Shaping a minibinder to a bacterial DUF1795 protein

The site on this DUF1795 domain-containing protein posed a problem of mixed chemistry. Greasy loop residues and a helical flank lay beside strands rich in serine and threonine, with charged groups scattered among them. A binder had to cover the nonpolar surface without depriving polar groups of hydrogen-bond partners. Every structure and binding effect described here was predicted by computation, and none is an experimental finding.

The target sequence was: MRARTVAISVALWLAALALRPAPAEAKWQTFSPPAGNFSVSMPGKPQLTQSVHKSFVGAVKESTYTAKSGGVTYSASYSELPGIAVTLGGSHTIFNKAKDGLLKEAGGSENAFNKISLGKNEGRELSFTLNGGGSGKARFFLVDKRLYVIVASGTSGASAGVDRFLNSFKLMP

The starting binder, a 75-residue protein with three helices, was: SEEEEKELMEKFLKRLKRAKEEFERERASSPSSPRSWILSAVLDFLIDIIEDAKEDPNADREAREIFLDFLKKFQ

Predicted structure:
């Protein structure tokens, strides 16, 4: 039931995109939201989504910034994780589960999952294909209880914009 | 006692599984945010950790102790 509903929604989304006129070339700009303690270059001004997801083990507070350009969706997010999850999981377990969750939600398959560094911070980079066509890359960083998830994917998931976006991500001290 | 600790872990595991099912129903029945899957992933790995601790309590003694301490806050 849910897979059919998601597929119908995606098809309607794609049809709507095909009917819209191509936008003028988006101007890439550095974006640094006050509470996020990060900066990243994005094509145009991103759209903010904020949510709190609660359970008895604690809450996940999410802030996600999304921009779309040239068949690619760019999103940078930070989420506050419950303390027990960070205490018991540690960074390696959290990164593996975040990878699995992202791939399941996106309908993708892993190509590579490698350790990366951002200053003193260890993270992970995921390269993946999308089951419906296309590809993407993601980077994950954990700072205290805050999980950063930086994703670019779509029909042009190997474009120079994807690498520009991911490589521009910086954590503020 | 060891039996009391096992019983608490079983109760916690059941509660985690119920929370996972409830959250999945909630996010499936309404427009979800771009990262709603993160809480689902958190619940999944907590379930995995408890199940591993049940199978081999000596291998995951630290995790078991942390879970039991957390559970005392709900008693």

Each design mutated the incumbent, the best binder up to that point.

The first design combined F45->V and I49->A in the binder's second helix. F45 had rested against target A85, G89, T93 and K97, and I49 against target L88. The predicted verdict was stabilizing for binding. V45 met target T93, I94 and K97, A49 still reached L88, and binder L46 gained target A85 and L88. Smaller side chains may have let the helix settle closer. Both mutations entered the incumbent.

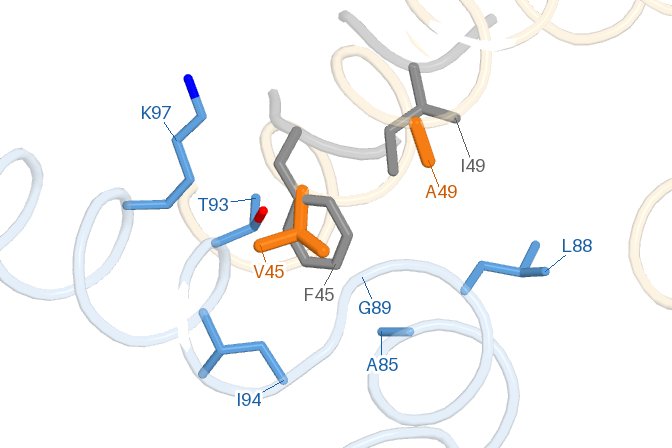
F45->V and I49->A near target L88, T93, I94 and K97, with old side chains gray, new ones orange and target residues blue. Dashes in these pictures mark polar contacts in a single prediction; only those that persist from model to model count as bonds in the text.

Next came L43->Y and D48->A. Binder L43 had grazed target S55 and V57, while D48 formed a salt bridge with target K97. Carrying both, the binder was predicted to bind like the incumbent, which stayed. Y43 leaned on target S55 and the bridge vanished. Exposed ion pairs compete with water, so this one may have been worth little.

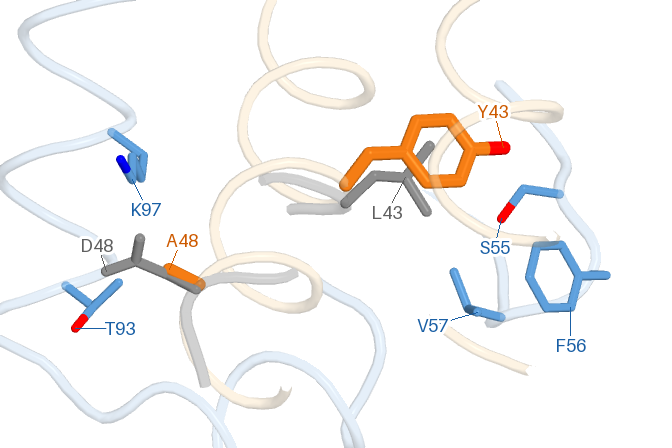
L43->Y and D48->A with target S55, V57, T93 and K97.

W37->N was paired with L46->I. Binder W37 had spanned target A98, G101, L102, E105 and V149, and L46 had touched target V57, I84, A85 and L88. With these included, the binder was expected to fall far short of the incumbent. N37 kept only target G101 and E105, and I46 only V57 and A85. Lost nonpolar burial at either position could explain the drop.

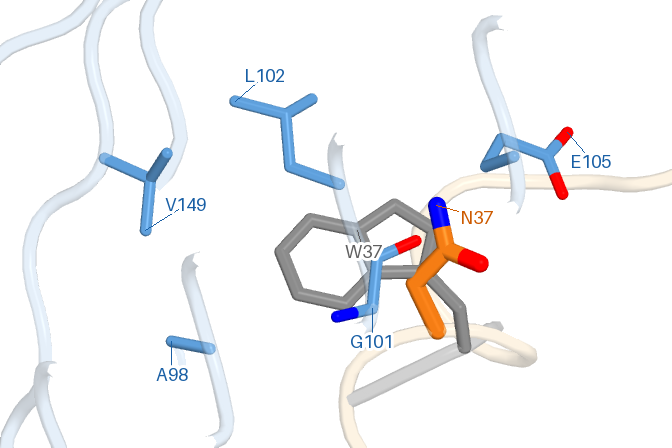
W37->N with target A98, G101, L102, E105 and V149.

S29->R and D69->R altered binder residues that had no steady contact with the target. Following these mutations, predicted binding was about as strong as before, and the incumbent stood. Neither arginine found a partner, so the added positive charge apparently mattered little there.

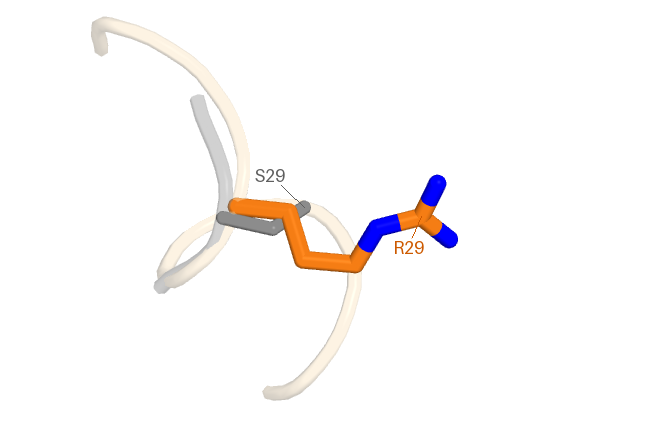
S29->R, with no target residue close enough to be drawn.

Another design joined F23->H and L46->R. Binder F23 had lain against target H53, and L46 within the patch of target V57, I84, A85 and L88. The modelled effect was strongly destabilizing for binding. The binder could not be placed reliably, so its contacts were unknown. Burying arginine among hydrocarbons is costly and was a plausible cause, although H23 may have contributed.

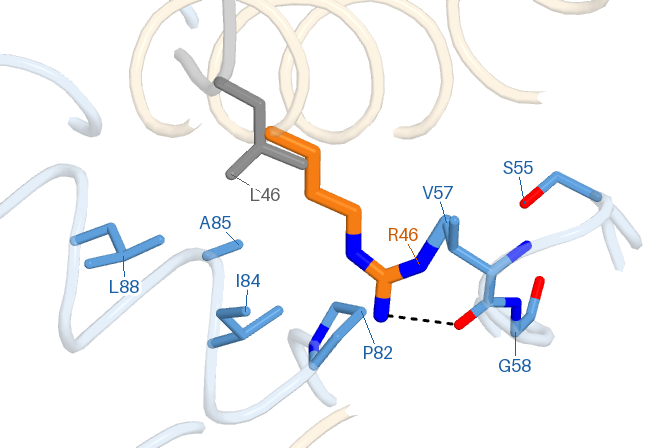
L46->R with target V57, I84, A85 and L88.

V42->F and A63->W enlarged binder residues that had touched target P82 and brushed target L88, respectively. This design was predicted to bind much like the incumbent and was not kept. F42 spread over target V57, V60, P82, I84 and A85, and W63 hydrogen-bonded to the backbone of target L88. Binder R35 lost its backbone bond to target E62, however, so gains and losses may have cancelled.

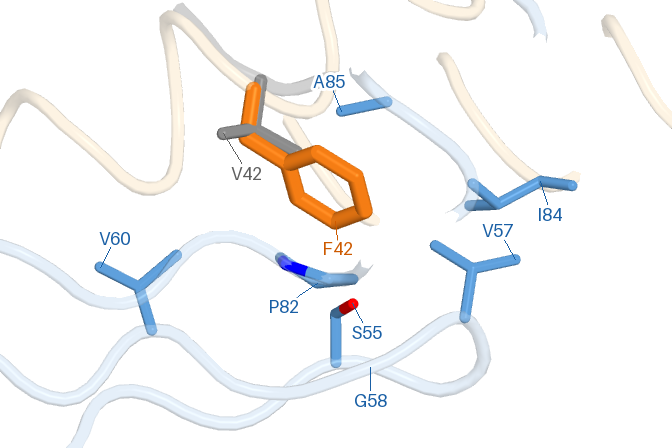
V42->F with target V57, V60, P82, I84 and A85.

L71->I and F74->V lay in the binder's third helix, where L71 had no steady target contact and F74 touched target F56. With this pair, the binder was expected to outbind the incumbent. V74 retained target F56 and I71 stayed off the interface, while binder I66 regained target T87 and L88, and binder F70 regained target V57. The helix probably seated better, though neither mutation could be credited alone. Both were carried forward.

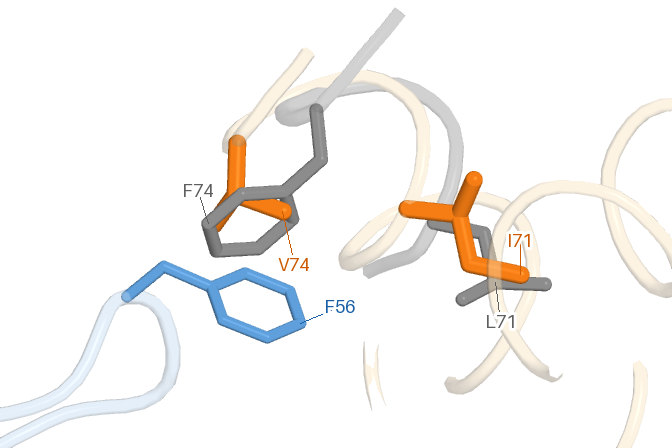
F74->V and L71->I with target F56.

A19->L and E24->M changed the binder's first helix. A19 had adjoined target F56, and E24 had no lasting partner. After these mutations, predicted binding was weaker. L19 reached target S55 as well as F56, and M24 skimmed target K104, but binder loop residue S33 lost its hydrogen bonds to target H53 and E62. Extra bulk may have nudged the loop out of place.

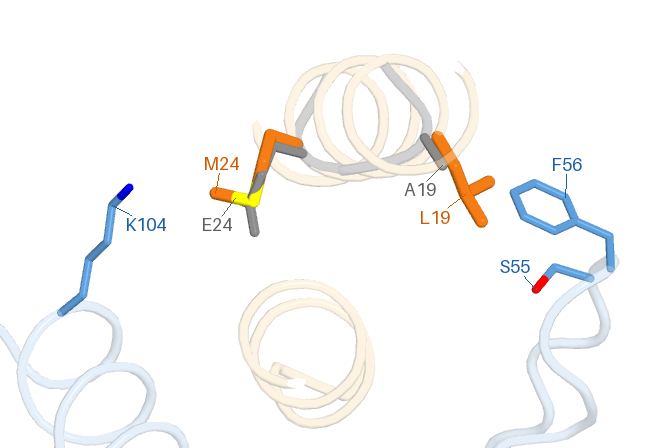
A19->L and E24->M with target S55, F56 and K104.

R27->E and S33->K replaced polar partners of the target: binder R27 had a salt bridge to target E105, and S33 bonded to target H53 and E62. The computed verdict was destabilizing for binding. E27 only brushed target H53, and K33 made no steady contact. Binder R35 left target E62 and paired with E105 instead, suggesting that a new ion pair could not replace the original network.

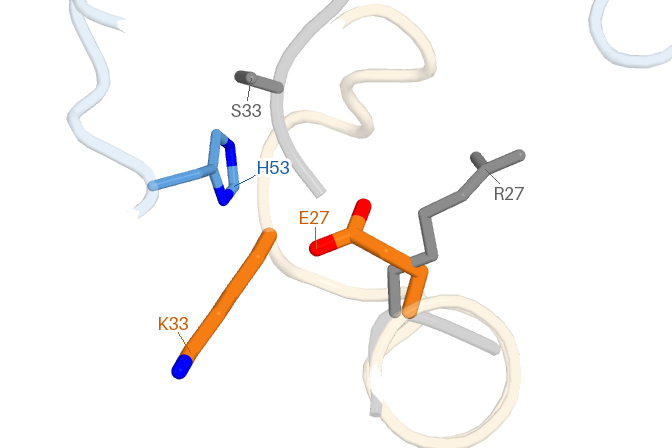
S33->K and R27->E near target H53, with the old binder laid onto the new pose.

R15->E came with I38->A. Binder R15 had rested on target F56, and I38 on target V60. Carrying these, the binder was predicted to bind far worse than the incumbent. E15 still touched target F56, but A38 scarcely reached target V60, E62 and S79, and the binder's S33 bonds disappeared. Shortening isoleucine may have left a gap beside the loop.

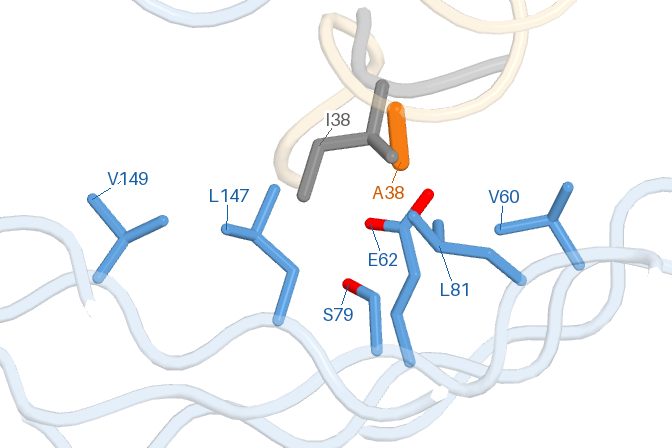
I38->A with target V60, E62, S79 and L81.

F23->V and V45->I followed. Binder F23 had covered target H53, and V45 had met target T93, I94 and K97. With both present, the binder was expected to underperform the incumbent. V23 lost the histidine, I45 traded target T93 for A85, and the binder's S33 bonds broke. The ring at position 23 may have helped steady the region around target H53.

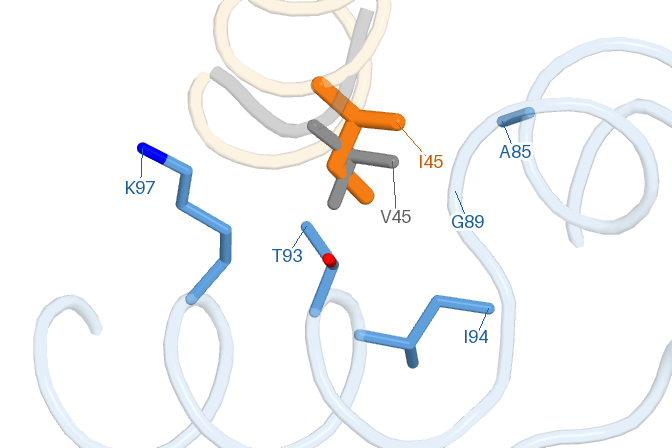
V45->I with target A85, T93, I94 and K97.

F23->Y and W37->V exchanged the binder's ring against target H53 and its ring across target A98, L102 and V149. Following the exchange, modelled binding was weaker. Y23 made only glancing contact with target H53, while V37, like asparagine earlier, reached just target G101 and E105. Valine was nonpolar but probably too short to stand in for tryptophan.

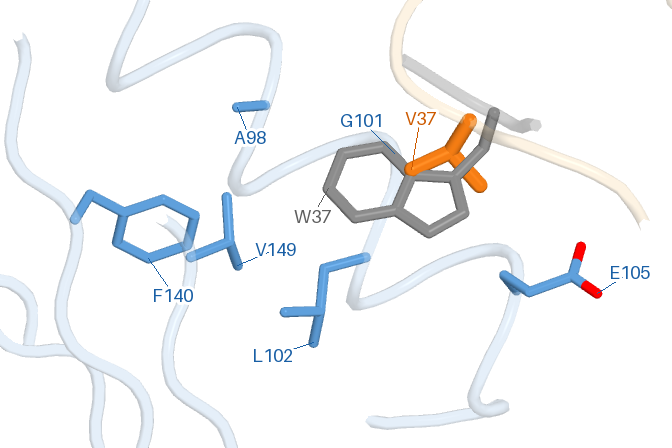
W37->V with target A98, G101, L102, E105 and V149.

R15->V and L16->Y changed binder neighbors that both touched target F56. The predicted effect was strongly destabilizing for binding. Both retained that contact and Y16 added target V57, yet binder F12 lost target F56 and binder F23 lost target H53. Binder R27 also approached the like-charged target K104. Tyrosine's bulk or valine's poor helix propensity may have disturbed the first helix.

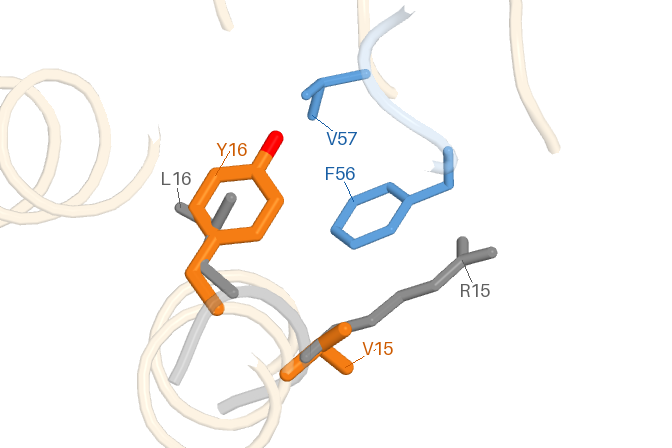
L16->Y and R15->V with target F56 and V57.

A41->M was combined with F67->L. Binder A41 had touched target K97, and F67 target L88. So mutated, the binder was predicted to bind about as well as the incumbent, which was retained. Each replacement kept the same partner, suggesting that these positions had some latitude in nonpolar size.

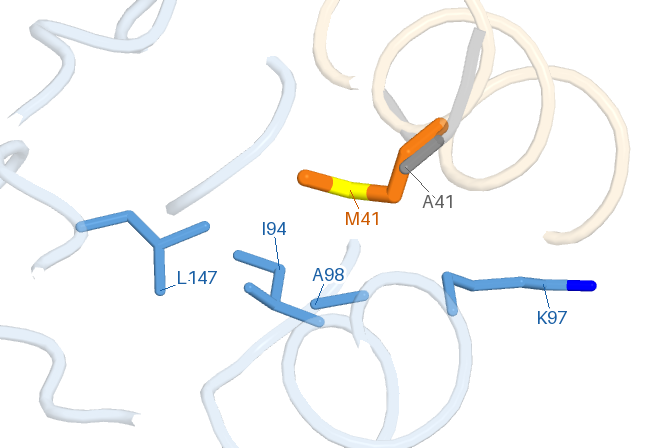
A41->M with target I94, K97 and A98.

R15->E returned, now with R35->Y. Binder R15 had touched target F56, while R35 lay against target E62, S77 and V149 and hydrogen-bonded to S75, S77 and the V149 backbone, also bonding to E62 through backbone. With this pair, the binder was expected to trail the incumbent. E15 kept target F56, and Y35 occupied the site but bonded only to target S75. A single hydroxyl probably could not replace arginine's several donors. The loss was milder than when R15->E accompanied I38->A, hinting that the alanine had been costly.

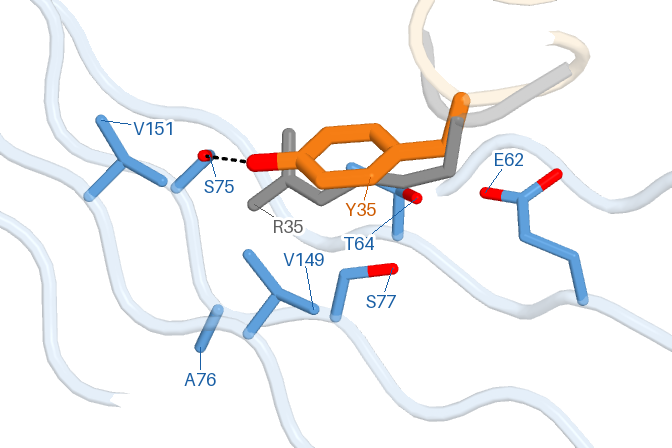
R35->Y with target E62, T64, S75, S77 and V149.

A41->F and L43->R altered binder residues that had touched target K97 and grazed target S55 and V57, respectively. Following these mutations, predicted binding was much weaker. The binder shifted, placing F41 against target F56, V57 and A85 and leaving R43 without a steady partner. Since methionine at 41 and tyrosine at 43 had been tolerated, ring rigidity or the new charge, rather than size alone, may have been responsible.

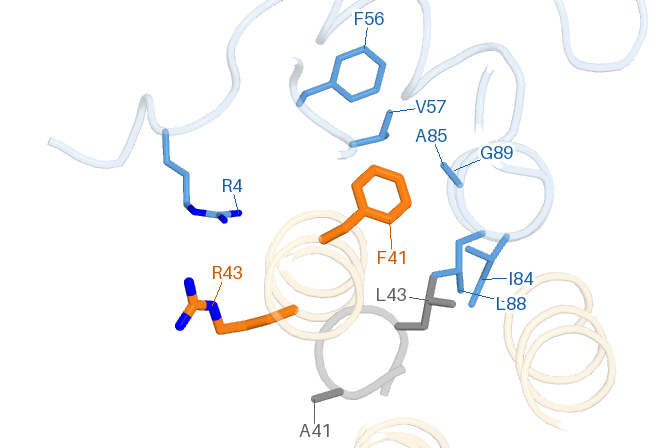
A41->F and L43->R with target F56, V57 and A85, the old binder laid onto the new pose.

R15->N accompanied W37->Y. Binder R15 had lain on target F56, and W37 had stretched from target A98, G101, L102 and E105 to V149. The computed verdict was destabilizing for binding. N15 kept its partner, but Y37 missed target V149 and the binder's S33 bonds were lost. Tyrosine seemed to lack the indole's reach, although the asparagine could also have cost something.

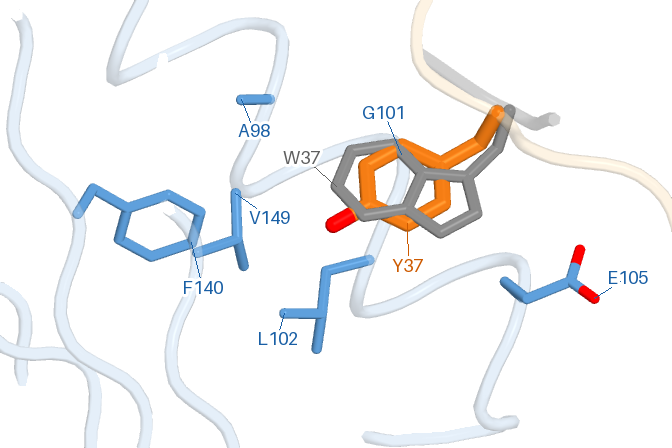
W37->Y with target A98, L102, E105 and V149.

W37->Y was also paired with F70->E. Binder W37 had bridged the target's helix and V149, and F70 had covered target V57 and I84. Carrying both, the binder was predicted to bind worse than the incumbent. Y37 again missed target V149, and E70 put a carboxylate beside target I84, T87 and L88, a largely nonpolar setting. The repeated decline cast suspicion on Y37 without isolating it.

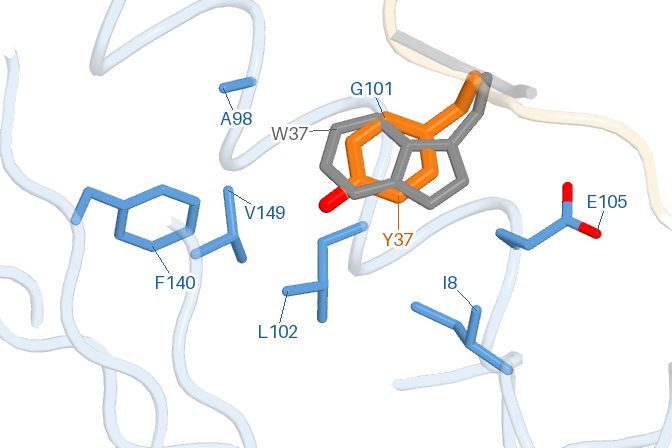
W37->Y with target A98, G101, L102 and V149.

The best design overall carried F45->V, I49->A, L71->I and F74->V. It was predicted to bind far better than the starting binder, with a confidently modelled interface.

Its sequence was: SEEEEKELMEKFLKRLKRAKEEFERERASSPSSPRSWILSAVLDVLIDAIEDAKEDPNADREAREIFLDFIKKVQ

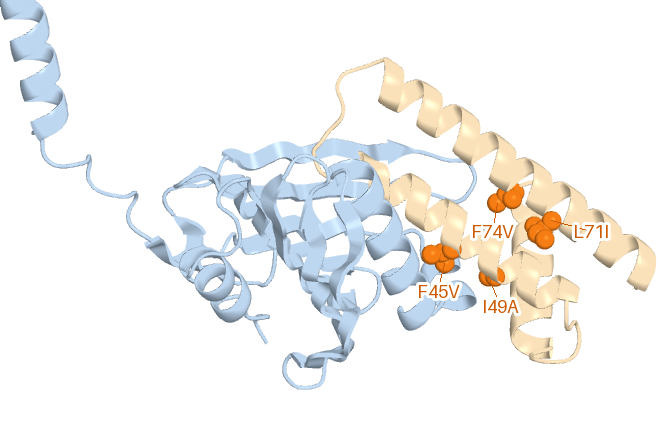
The final complex, with the target pale blue, the binder pale orange and side chains that differ from the start as orange spheres.

The predictions favored a binder with a polar loop held between nonpolar contacts. In the loop, S33 bonded to target H53 and E62, and R35 supplied donors to the target's strands. Many weaker designs lost the S33 bonds even when mutated elsewhere. Around the loop, the preferred binder residues were tryptophan at 37 to reach target L102 and V149, isoleucine at 38 against target V60, and phenylalanine at 23 against target H53. Binder L46 and F70 covered the greasy patch around target V57 and I84, while binder F12, R15, L16 and A19 surrounded target F56.

Compact nonpolar side chains were favored at binder positions 45, 49 and 74, although all these inferences rested on paired mutations. The predictions argued against charge in the greasy patch, shrinking binder residues 37 or 38, replacing R15, and crowding target F56. Additional contacts offered no predicted advantage when the loop's hydrogen bonds were given up to make them.